The target is a bacterial type II toxin-antitoxin system RelE/ParE family toxin.

Target sequence: MSHRVYIRPEAEQDIEDAAAWYTQQRPGLGQAFLDEVVKSFEQIAEEPRLYPIVHRDTRRALINRFPFGVFYRIEPDFIVIVAVMHGSRDPQRWKQRT

Starting binder: QGLRPTEEFALRFRAKMLLRDNPDEDPDVLFERWREENRDILGPDDRELGRRIFDIGLREVEEERERARRQ

A model of the two together, with the target as the first chain:
Amino acid sequence: MSHRVYIRPEAEQDIEDAAAWYTQQRPGLGQAFLDEVVKSFEQIAEEPRLYPIVHRDTRRALINRFPFGVFYRIEPDFIVIVAVMHGSRDPQRWKQRT
Amino acid sequence: QGLRPTEEFALRFRAKMLLRDNPDEDPDVLFERWREENRDILGPDDRELGRRIFDIGLREVEEERERARRQ
Repeated sequence: MSHRVYIRPEAEQDIEDAAAWYTQQRPGLGQAFLDEVVKSFEQIAEEPRLYPIVHRDTRRALINRFPFGVFYRIEPDFIVIVAVMHGSRDPQRWKQRT
Repeated sequence: QGLRPTEEFALRFRAKMLLRDNPDEDPDVLFERWREENRDILGPDDRELGRRIFDIGLREVEEERERARRQ
């Protein structure tokens, strides 16, 4: 059963910042990043418990081809996307949102 | 009918990217370009739905620009 997905404003900003950076590296790369983010959101919505818990009730799904993770929580009626962050960033940057 | 939340997010986000990247182009021209680029999600009968999503994105970009001018 597929859950509704709510993207927190901070997570949306994470995606915007990353897509802008990738666009500066190569035309079309920001769009490719967004496509993989959306695929990850869809996979999470389909199988929300598939991906491991990494802190408290927060889970991480790795984005295909890009070194980013989607950090999310499962609520009774929906999934909350908390952060979308590069794997090299200090974990405190997403943990403080949980 | 109706879009999944992930599809609606993707459409709105892509609209905002296109609008930010083309600040001097007519939004109506950008709307048609955006619809064509997203025809895998938005069918021929979804023009009005597409307009509503695109206009949400446009309003958000305009609000961002307004905030930037005040700082």

All structures and binding outcomes here are computed predictions, and none has been measured.

What happens with R20Y? In the starting design, our first incumbent, R20 on the binder's first helix forms a salt bridge with target E16.

Prediction: The mutant ranks far worse and has no reliable bound arrangement. Tyrosine carries no positive charge, so losing the pairing with this acidic residue is a likely cause.

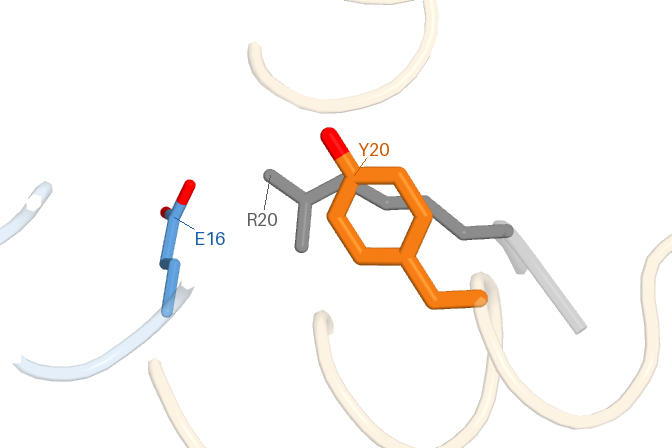
R20Y near target E16, with the old side chain in gray, the new one in orange and the target in blue. Here and below, any dashes link polar atoms that lie close in one sampled model; a bond that most other predictions lack is treated as absent in the text.

How does F13Y/M17A fare? Binder F13 rests against target I15, E16, A19 and L34, while M17, one turn along, lies on target G30.

Prediction: This pair is expected to be a much weaker binder, with no dependable placement. An added hydroxyl may suit the largely nonpolar patch poorly, and alanine has little reach, but either substitution could be responsible.

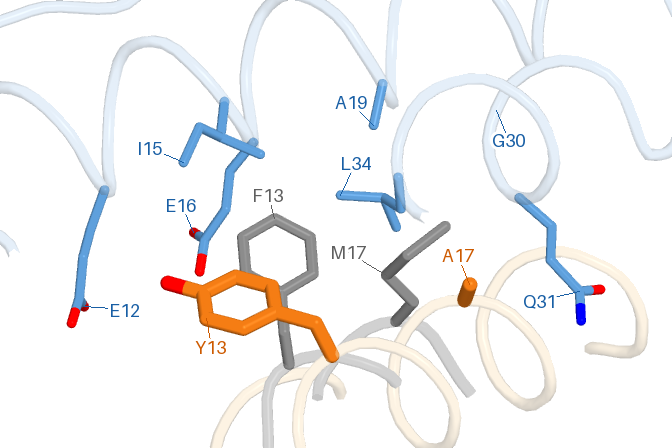
F13Y/M17A with target I15, E16, A19, G30 and L34.

What about F13M, which swaps that same ring against target I15, E16, A19 and L34 for a flexible chain?

Prediction: It ranks better and becomes the incumbent. M13 keeps target E16 and L34, gives up I15 and A19, and picks up E12. A pliable hydrophobic side chain may settle between the helices more easily than a rigid ring.

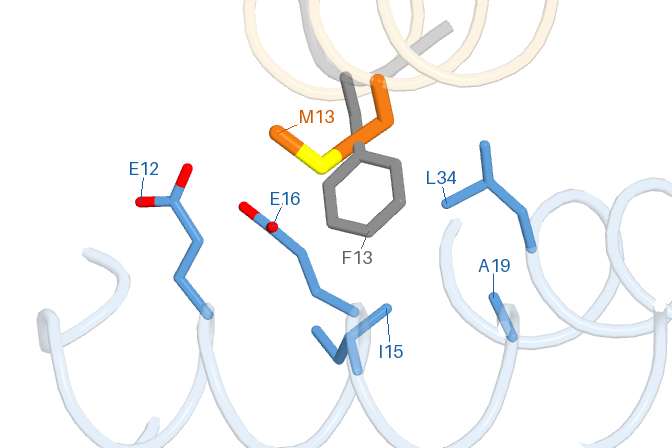
F13M with target E12, I15, E16, A19 and L34.

Where does R4Y/R12M lead? Binder R4, in the opening loop, pairs with target E42, and binder R12 pairs with target E12.

Prediction: The ranking is far worse, and the binder cannot be placed with confidence. Removing two positive charges from an acidic interface probably matters, though their shares are unknown.

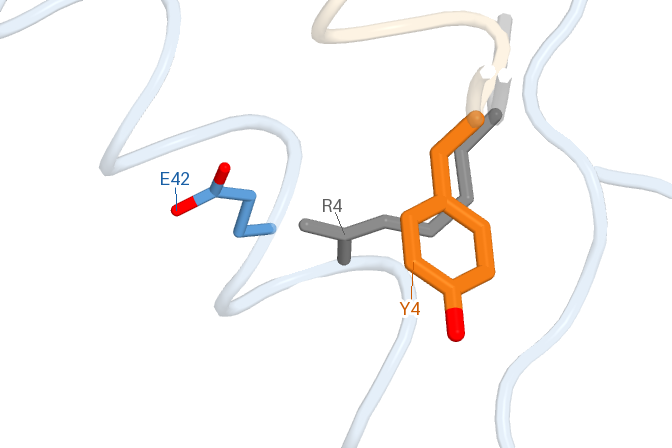
The R4Y substitution beside target E42.

What does M13E/M17K do? The incumbent's M13 touches target E12, E16 and L34, and its M17 touches target G30 and Q31.

Prediction: Much weaker binding is expected, and no convincing complex emerges. Both substitutions put charges where nonpolar chains sat, and the new glutamate would probably face two target glutamates.

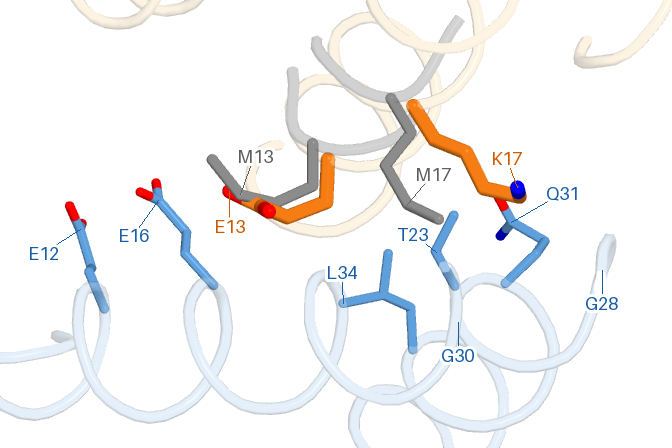
M13E/M17K with target E12, E16, G30, Q31 and L34.

How does the binder respond to R12N/M17N? These positions supply the salt bridge to target E12 and the packing against target G30 and Q31.

Prediction: It ranks far worse, with its position on the target uncertain. Short, neutral and polar, asparagine seems a poor substitute for either a long cation or a greasy chain.

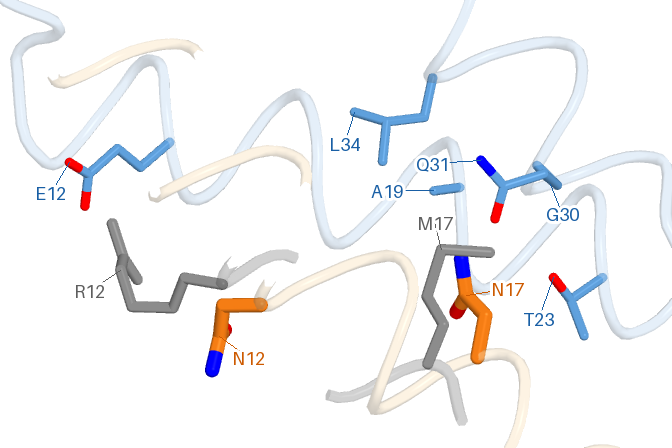
R12N/M17N with target E12, G30, Q31 and L34.

And R12I/R20E? The two binder arginines pair with target E12 and E16, respectively.

Prediction: This mutant is expected to be a far weaker binder and lacks a trustworthy docking. Neither replacement can keep its salt bridge, and E20 may also repel target E16.

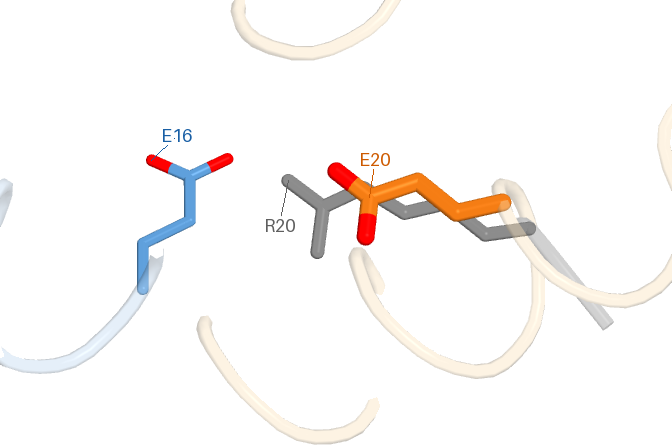
The R20E substitution beside target E16.

What comes of R4Q/R14M? Binder R4 forms a salt bridge with target E42, and R14 forms one with target D35.

Prediction: The pair ranks far worse, with no well-defined binding mode. Both new side chains are fairly long but neutral, which suggests that charge matters at one or both sites.

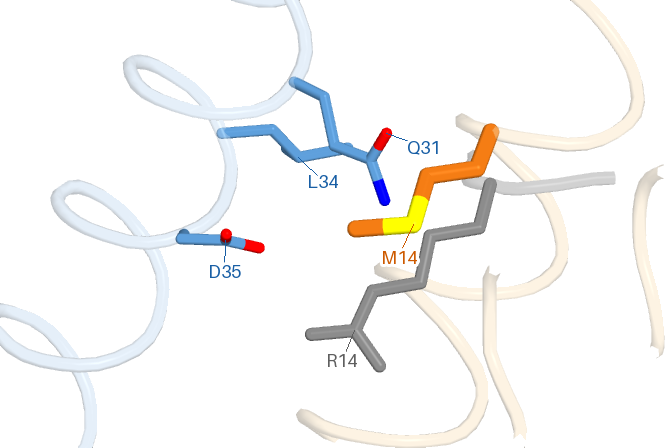
The R14M substitution with target Q31, L34 and D35.

What is the effect of R4H/F9L? Alongside binder R4's link to target E42, F9 nestles among target I7, E12, I15 and F41.

Prediction: A much weaker binder is expected, without a credible bound structure. Leucine may underfill the hydrophobic patch, but the simultaneous change at position 4 prevents a firm assignment.

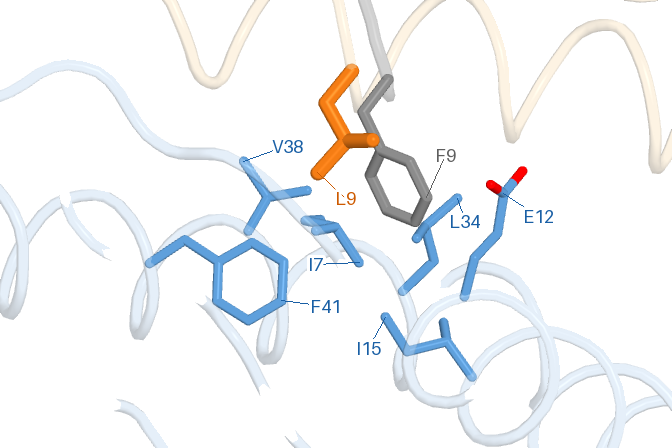
The F9L substitution with target I7, E12, I15 and F41.

How does R12D do by itself, reversing the charge that pairs with target E12?

Prediction: It ranks worse, although a complex still forms in the model. D12 sits close to target E12, where repulsion is likely. Binder R4 also loses its bridge to target E42, and new contacts from F9 to target V38 and M17 to target A19 apparently fail to compensate.

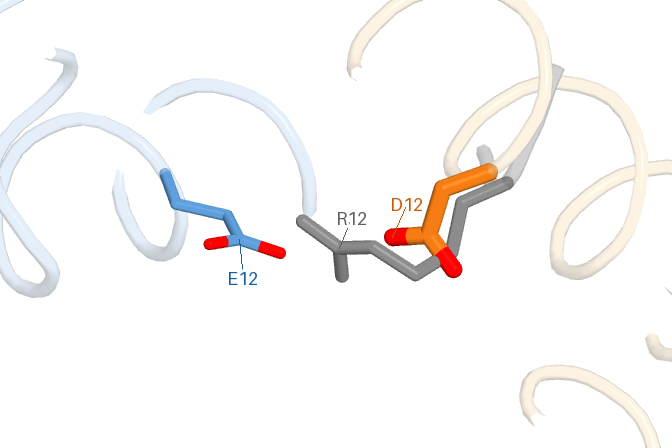
R12D beside target E12.

What about M13V/D21E? Binder M13 contacts target E12, E16 and L34, while D21 only grazes target T23.

Prediction: The mutant is expected to be a stronger binder and takes over as incumbent. V13 retains target E16 and L34 but no longer reaches E12, and E21 still just brushes T23. A compact hydrophobe may fit well at position 13, though neither substitution is tested alone.

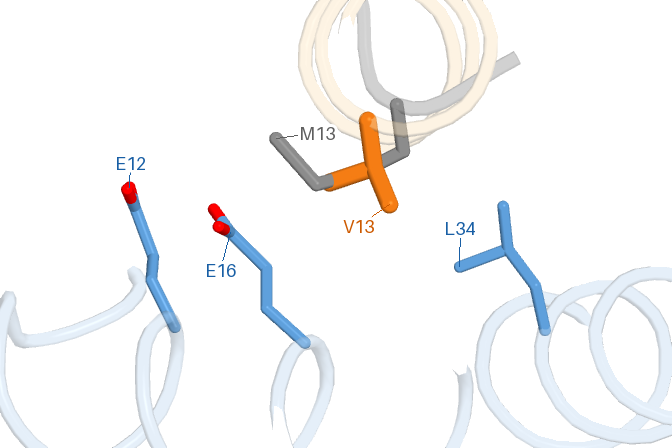
The M13V substitution with target E12, E16 and L34.

What happens with R14H? In the incumbent, R14 leans on target Q31 and forms a salt bridge with target D35.

Prediction: This one ranks far worse. H14 touches and hydrogen-bonds to target Q31, but the bridge to D35 is gone. A shorter, mostly neutral side chain seems unable to replace that charge pair.

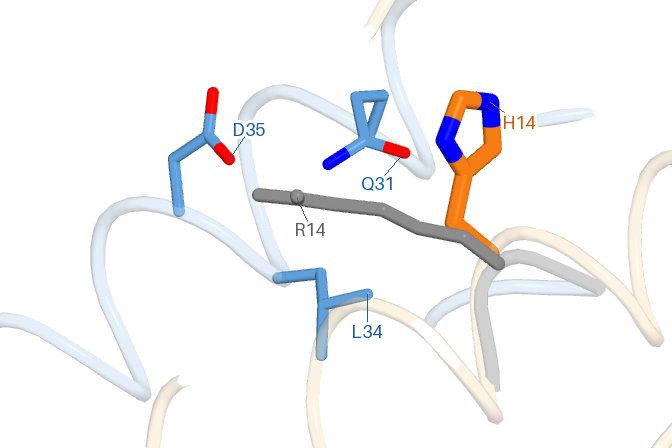
R14H with target Q31, L34 and D35.

How does R12K compare, with a different cation in place of the arginine that pairs with target E12?

Prediction: Weaker binding is expected. K12 keeps the salt bridge, but binder E60, on the third helix, now lies near target E12. Arginine's broader charged group may manage this acidic neighborhood better than lysine's.

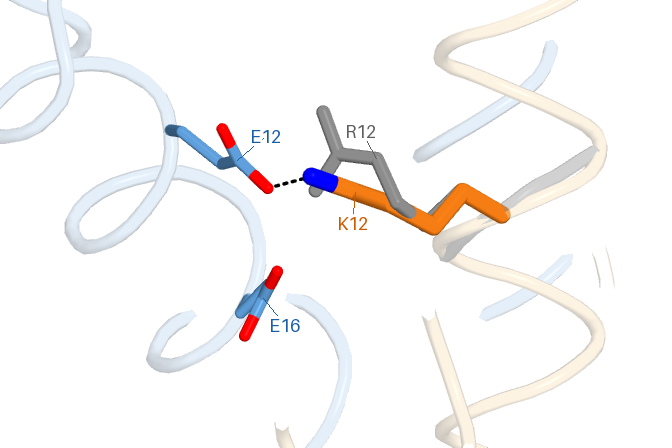
R12K with target E12 and E16.

Where does K16Y land? Binder K16 both lies against target E16 and forms a salt bridge with it.

Prediction: It ranks far worse, leaving the docking unresolved. As at position 20, tyrosine removes a positive partner for target E16, suggesting that this region needs both cations.

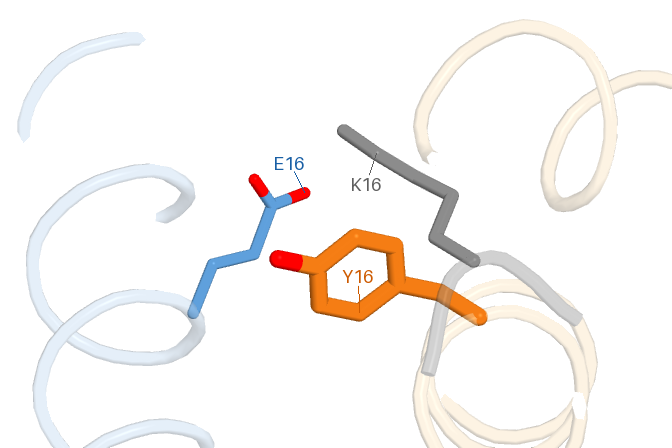
K16Y beside target E16.

What does R4M/T6H bring? Binder R4 pairs with target E42, and T6, near the start of the first helix, touches target V5 and F41.

Prediction: The mutant ranks better and is the new incumbent. M4 gives up the salt bridge and rests against the target's own R4. H6 contacts target V5, F41 and E42, hydrogen-bonds to E42, and makes a backbone-to-backbone hydrogen bond with V5. Binder P5 also meets target Y6, while binder E7 comes near the like-charged target E42 and F9 loses target F41. Closer engagement with the target's strand may outweigh these costs, but the credit belongs to the pair.

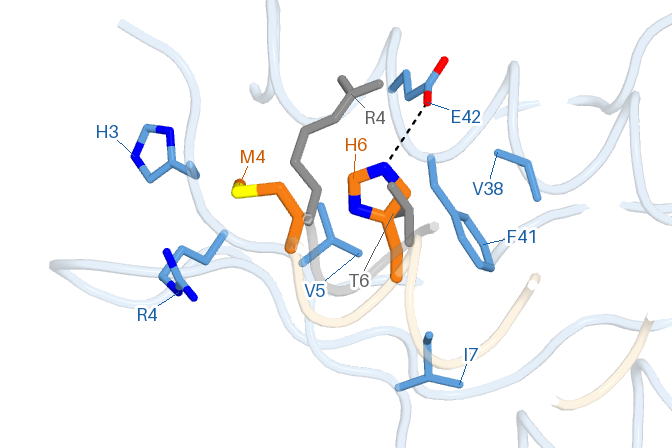
R4M/T6H with target R4, V5, F41 and E42.

How does R14H/E37K fare? Binder R14 now touches target L34 and pairs with D35, while E37, on the binder's second helix, has no lasting target contact.

Prediction: It is expected to be a much weaker binder. H14 contacts target Q31 and L34 and hydrogen-bonds to Q31, K37 stays uninvolved, and H6 loses its hydrogen bond to target E42. Since R14H alone also ranks far worse, the missing bridge to D35 is the likely culprit.

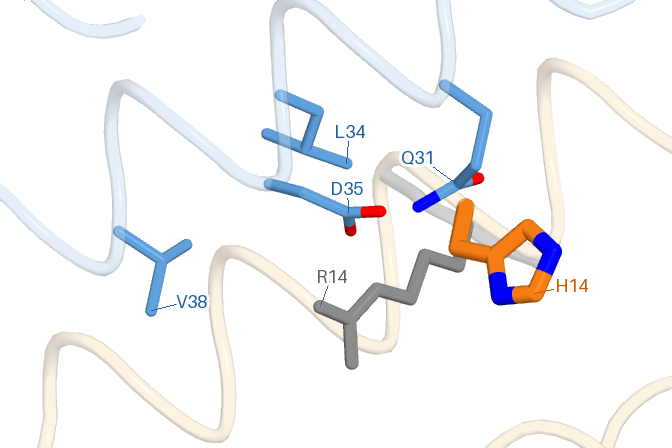
The R14H substitution with target Q31, L34, D35 and V38.

What follows from R12T/M17T? Binder R12 pairs with target E12, and M17 covers target G30 and Q31.

Prediction: The ranking is far worse. T12 makes no consistent contact, and T17 touches target T23 and Q31. Binder H6 loses target E42, and R20 loses its bridge to target E16. New contacts from binder F9, R14 and E21 to target E16, Q31 and G28, respectively, suggest that the helix shifts into a poorer fit.

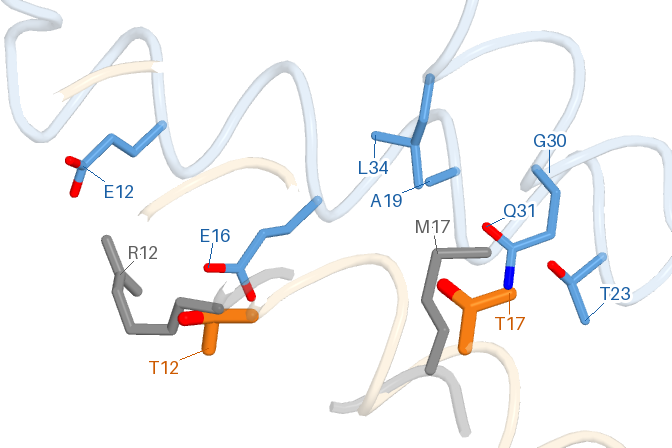
R12T/M17T with target E12, E16, T23, G30 and Q31.

The best design overall carries R4M/T6H/F13V/D21E. It ranks far better than the start, and its predicted interface is confident.

Final binder: QGLMPHEEFALRVRAKMLLRENPDEDPDVLFERWREENRDILGPDDRELGRRIFDIGLREVEEERERARRQ

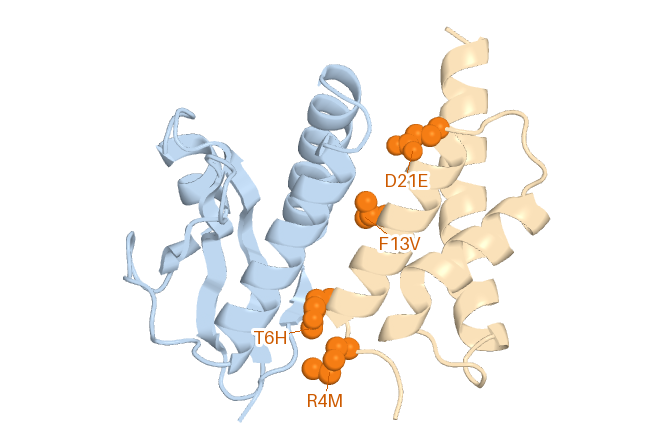
The final complex, with the target in pale blue, the binder in pale orange and side chains that differ from the start as orange spheres.

For this target, the predictions favor a first helix that presents positive charges alongside hydrophobic side chains. Binder R12 pairs with target E12, R14 with target D35, and K16 and R20 with target E16. Every single substitution tried at these positions ranks worse, even lysine at 12, so neutral or acidic replacements are best avoided.

At binder position 13, the predictions favor a nonaromatic hydrophobe against target E16 and L34, either methionine or valine, the latter tested together with D21E. F9 on target I7 and I15, and M17 on target G30 and Q31, look worth keeping. Smaller residues at 9 and 17, and polar or charged ones at 13 and 17, rank far worse, though only ever within double mutants.

At the binder's N-terminal end, the predictions favor M4 together with H6, which engage the target's first strand and E42. The salt bridge from position 4 is dispensable in that combination, the only one tried in which replacing it ranks better.